A nanobody against a carboxypeptidase regulatory-like domain

A leucine flanked by valines marks the site, in a hydrophobic stretch of strand that runs into a proline-glycine-glutamate loop. The target is a carboxypeptidase regulatory-like domain-containing protein from Ornithinimicrobiaceae, and the binder is a nanobody, numbered sequentially rather than by an antibody scheme. All structures and effects on binding described here are computed, not measured.

Target sequence: MTARIHGIVTDADGSPVPGARVALEAGPVPLPDIALLTGEDGTFSLDVPRAGEYAVTAHGEAGSGRCTVLVPGEGSARITLVI

Starting nanobody: QVQLQESGGGSVQAGGSLKLSCAASGRTSGIDPMGWFRQAPGQDREFVATIERNGDTYYADSVKGRFTISRDNAKNTGYLQMNSLKPEDTAVYYCAATQFDRSDGYGEKVYWGQGTQVTVSS

Each variant is built on and compared with the reference, the best design so far. All substitutions are in the nanobody, whose starting sequence has no reliably modelled position on the target.

1. Y106->H and E108->D, both in CDR3, increase predicted affinity. The nanobody now settles on the target, with H106 forming a main-chain hydrogen bond to target V82. D108 pairs its backbone with target T68 and T80, rests against I79 and also hydrogen-bonds to the T80 backbone. A shorter acidic side chain may fit better between these strands, but neither substitution is tested alone. Both are kept in the new reference.

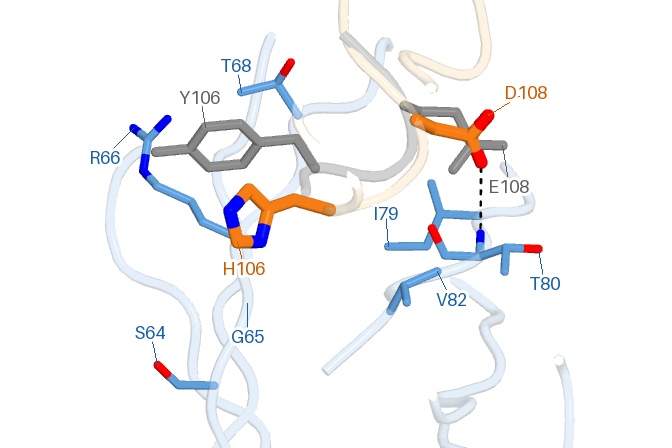
Y106->H and E108->D near target T68, I79, T80 and V82, with old side chains gray, new ones orange and target residues blue. Here and below, any dashes link polar atoms that lie close in one sampled model; the description keeps to bonds found in a majority of the models.

2. With F100->T in CDR3, predicted affinity decreases. The phenylalanine lies against target T80 and V82, whereas the threonine variant has no dependable pose. A small polar side chain probably cannot cover that surface as the ring does.

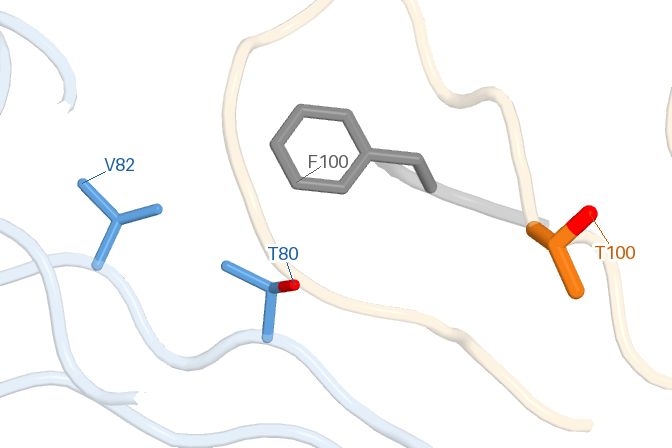
F100->T beside target T80 and V82.

3. Y58->N in CDR2 leaves predicted affinity essentially unchanged. Tyrosine touches target P72 and E74, and asparagine keeps only P72. The ring and its reach to E74 appear dispensable, but nothing is gained, so the reference keeps Y58.

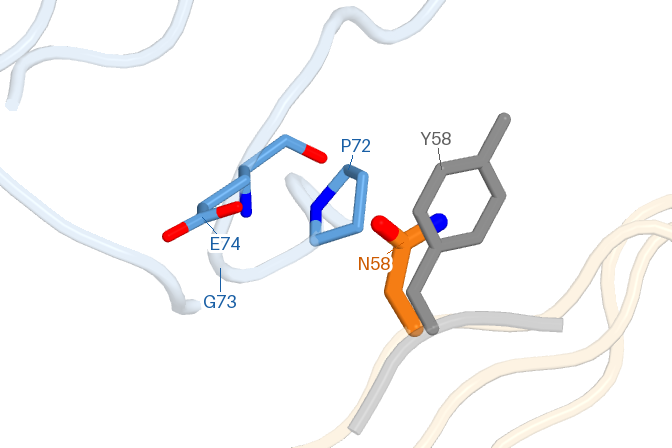
Y58->N beside target P72, G73 and E74.

4. Predicted affinity decreases sharply with G107->R in CDR3. The glycine only grazes target C67, T80 and V82, and with arginine the complex becomes uncertain. There may be no room for a long side chain, or the loop may need a backbone conformation that glycine adopts more easily.

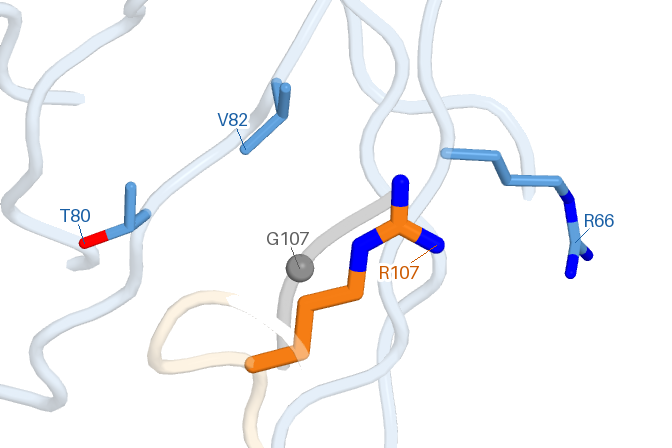
G107->R near target R66, T80 and V82.

5. Combining Y59->R in CDR2 with D108->F in CDR3 brings a large decrease in predicted affinity. No convincing pose remains. Y59 has no persistent target contact to lose, while D108 is bonded to the strands at target T68 and T80. The bulky ring at 108 is therefore the likelier cause, though the pair does not separate them.

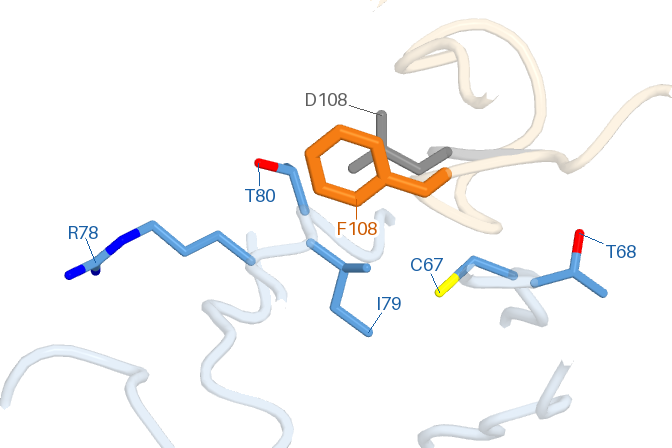
D108->F, with the variant laid onto the earlier design's pose, near target T68, I79 and T80.

6. T98->Q in CDR3 increases predicted affinity greatly. Threonine only brushes target T68 and L70, but the longer glutamine lies against V69 and hydrogen-bonds to the backbone of L70 and R78. Its amide, which can both donate and accept, seems well placed to bridge the strands. Binder P33 also comes to rest on target L70. This variant becomes the reference.

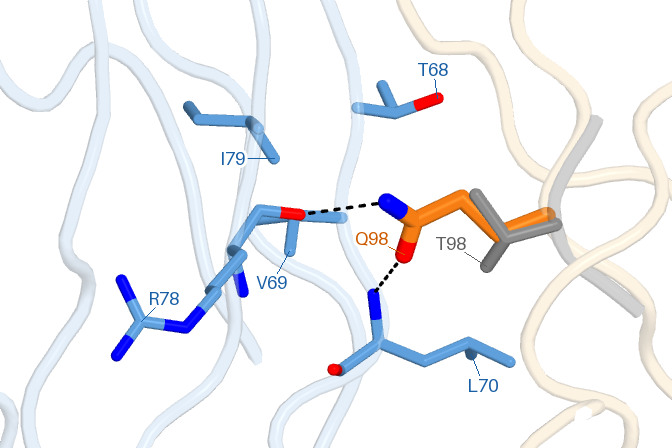
T98->Q among target V69, L70 and R78.

7. T50->W in CDR2 together with H106->K in CDR3 decreases predicted affinity steeply. In the reference, T50 just reaches target P72, and H106 only skims R66, C67, T80, L81 and V82. The variant cannot be placed with confidence. Tryptophan could crowd the proline, or lysine could be repelled by R66, and either might be responsible.

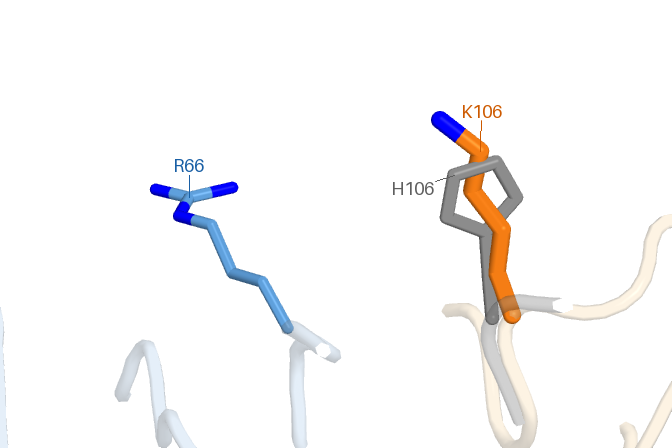
H106->K near target R66.

8. For V110->I in CDR3, the decrease in predicted affinity is large. Like valine, isoleucine sits against target E53, T68, V69 and L70 and keeps the backbone hydrogen bond to T68, so its own contacts do not explain the result. Binder W112, however, loses its hydrogen bond to target E53, suggesting that the extra carbon disturbs a close fit.

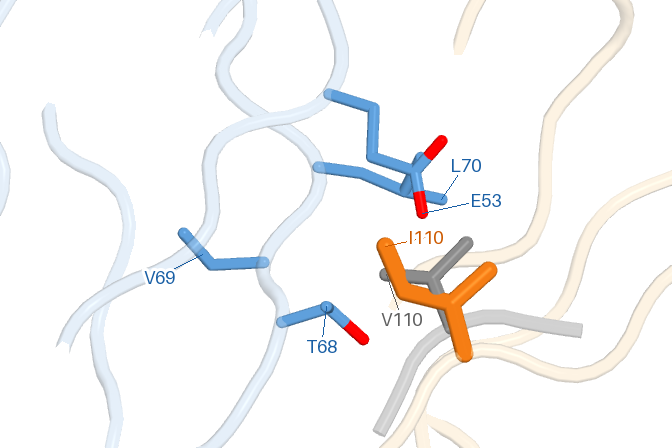
V110->I against target E53, T68, V69 and L70.

9. When P33->K in CDR1 accompanies V110->I, predicted affinity again decreases heavily. In the reference P33 touches target L70 and V110 nestles against E53 and T68 to L70, but now no reliable pose emerges. Lysine may suit the leucine surface poorly, although V110->I alone already carries a large penalty.

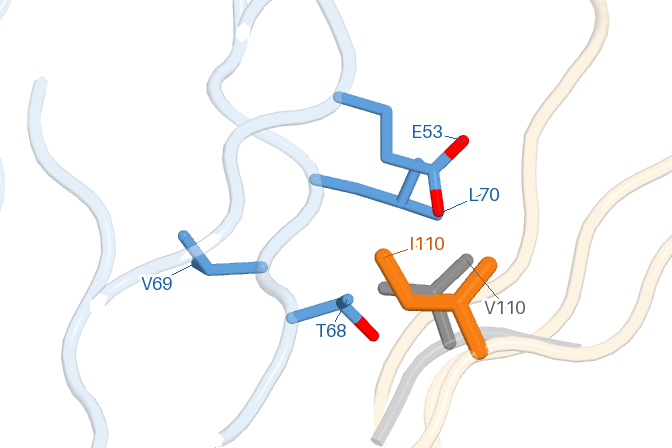
V110->I, from the variant that also carries P33->K, with target E53, T68, V69 and L70.

10. V110->L also decreases predicted affinity markedly. Leucine still meets target E53, T68 and L70, but loses V69 and the backbone bond to T68. Binder T50 gains contact with target L70 as P33 loses it, binder K64 gives up its salt bridge to target E74, and binder R102 its hydrogen bond to target T10. Such scattered changes suggest that a side chain larger than valine shifts the whole nanobody.

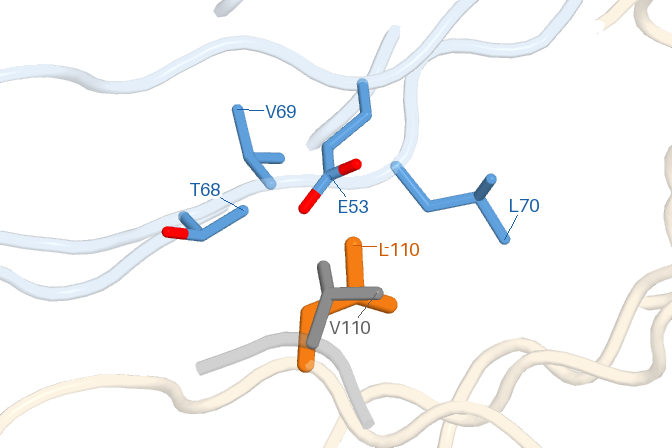
V110->L against target E53, T68, V69 and L70.

11. Y58->A in CDR2 and F100->S in CDR3 together decrease predicted affinity. Where tyrosine leans on target P72, alanine hardly reaches P72, G73 or E74, though binder T50 now presses on the proline. Serine holds none of phenylalanine's contact with target T80 and V82, and binder R102 loses its hydrogen bonds to target T10 and the D11 backbone. The result echoes F100->T, but alanine may share the cost.

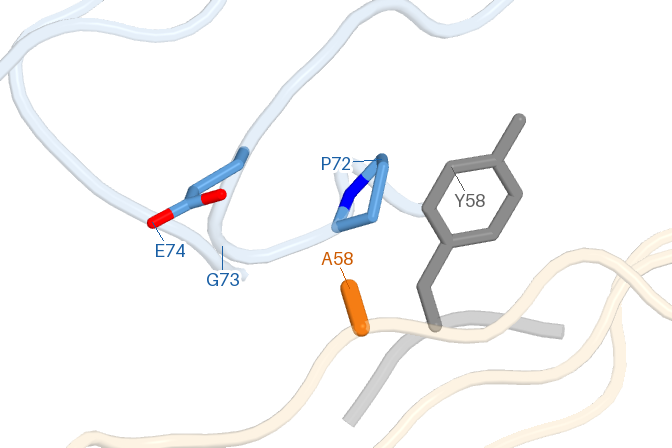
Y58->A beside target P72, G73 and E74.

12. D108->Y in CDR3 produces a large decrease in predicted affinity. Aspartate's pairing with target T68 and T80 and its contact with I79 give way to an uncertain pose. Since this substitution stands alone, it strengthens the inference from D108->F that an aromatic ring does not fit between these strands.

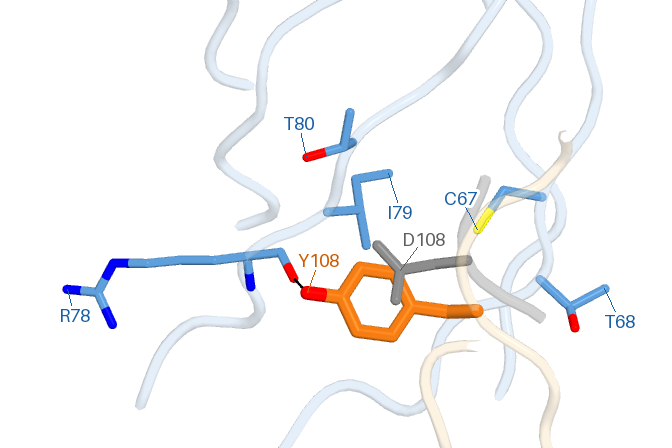
D108->Y near target T68, I79 and T80.

13. With A96->F and R102->S, both in CDR3, predicted affinity decreases strongly. In the reference, A96 sits against target L70 and R102 hydrogen-bonds to T10 and the D11 backbone, but the variant finds no settled position. Phenylalanine may overfill the space beside L70, and serine is probably too short to replace arginine. Their shares cannot be separated.

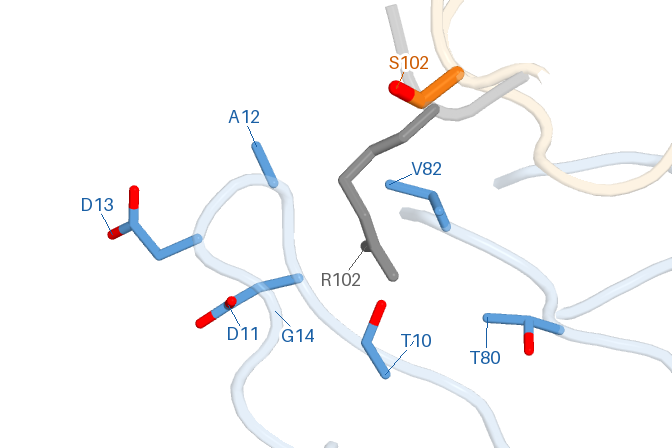
R102->S near target T10 and D11.

14. Y58->D in CDR2 paired with D108->T in CDR3 gives a decrease in predicted affinity. D58 keeps tyrosine's contact with target P72, adds G73 and hydrogen-bonds to the backbone of G73 and E74. T108 preserves aspartate's contacts with target T68, I79 and T80 and adds C67, while binder R102 gains target G14. These contacts do not explain the loss, though placing an acid near E74 or removing the one at 108 could contribute.

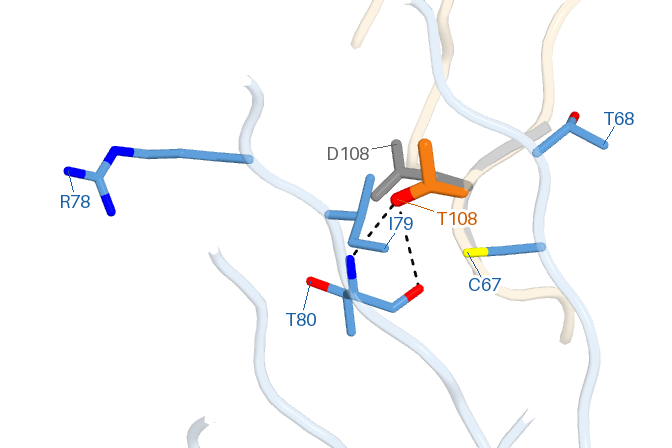
D108->T among target C67, T68, I79 and T80.

15. Y58->I in CDR2 increases predicted affinity. Isoleucine lies on target P72, as tyrosine does. Elsewhere, binder F37 gains contact with target A51 and binder P33 leaves target L70. The contacts offer no clear explanation, but a branched aliphatic side chain may fit the proline better and let the framework seat differently. I58 joins the reference.

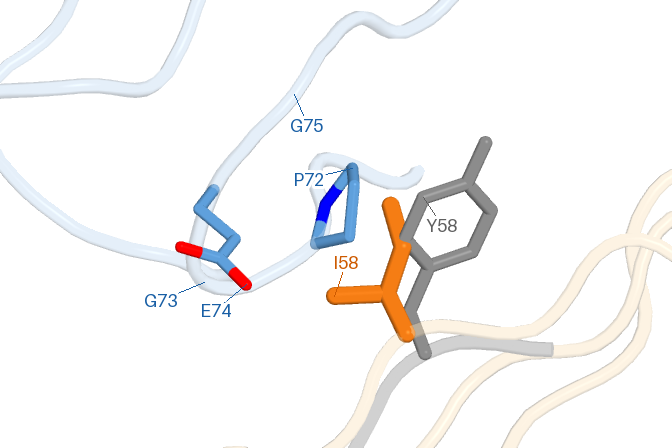
Y58->I beside target P72, G73 and E74.

16. G35->N in CDR1 with F100->Y in CDR3 decreases predicted affinity substantially. Asparagine presses on target L70, which glycine scarcely reaches, and tyrosine retains phenylalanine's contacts with T80 and V82. Meanwhile, binder F37 loses target A51, A96 loses L70, and R102 loses its bond to the D11 backbone. A polar side chain wedged against L70 could push the surfaces apart, but the added hydroxyl at 100 may also matter.

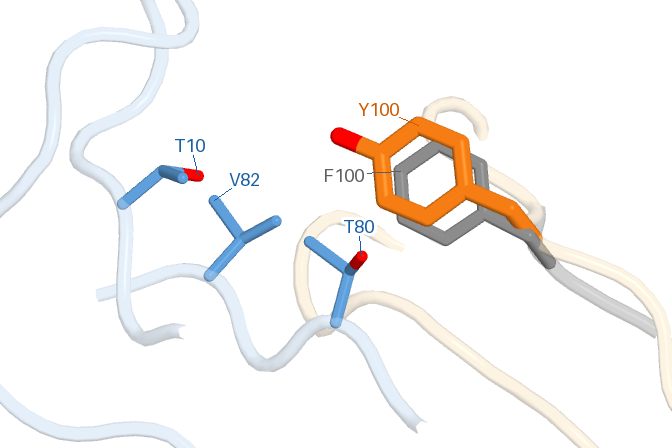
F100->Y near target T10, T80 and V82.

The best design is variant 15, carrying Y58->I, T98->Q, Y106->H and E108->D. Its interface is confidently modelled, and its predicted affinity is far above that of the start.

Final nanobody: QVQLQESGGGSVQAGGSLKLSCAASGRTSGIDPMGWFRQAPGQDREFVATIERNGDTIYADSVKGRFTISRDNAKNTGYLQMNSLKPEDTAVYYCAAQQFDRSDGHGDKVYWGQGTQVTVSS

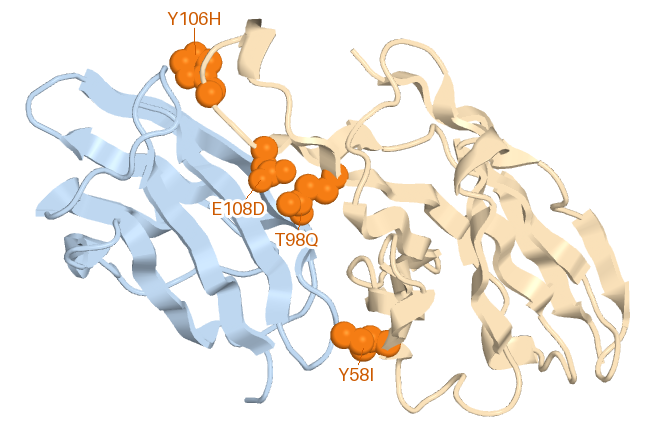
The final complex, with the target pale blue, the binder pale orange and side chains that differ from the start as orange spheres.

Against this target, the predictions favor polar bonds to the strand backbones, surrounded by closely fitted hydrophobic side chains. In the binder's CDR3, that means glutamine at 98 to bridge the backbone of target L70 and R78, and a compact residue at 108, preferably aspartate, pairing with T68 and T80. H106 arrives with D108, but its own contribution is unresolved. Valine is preferred at 110 beside target T68 to L70, phenylalanine at 100 over T80 and V82, and isoleucine at 58 on P72.

In the final model, binder F37, A96 and W112 also surround target L70, and F47 and T50 help cover P72. Around the rim, binder W112 hydrogen-bonds to target E53, R102 reaches the D11 backbone and K64 forms a salt bridge with E74, though none of these is tested alone.

The predictions argue against arginine in place of G107, aromatic rings at 108, isoleucine or leucine at 110, and small polar residues at 100. Added bulk at 35, 50 or 96 is suspect, but only on the evidence of paired substitutions.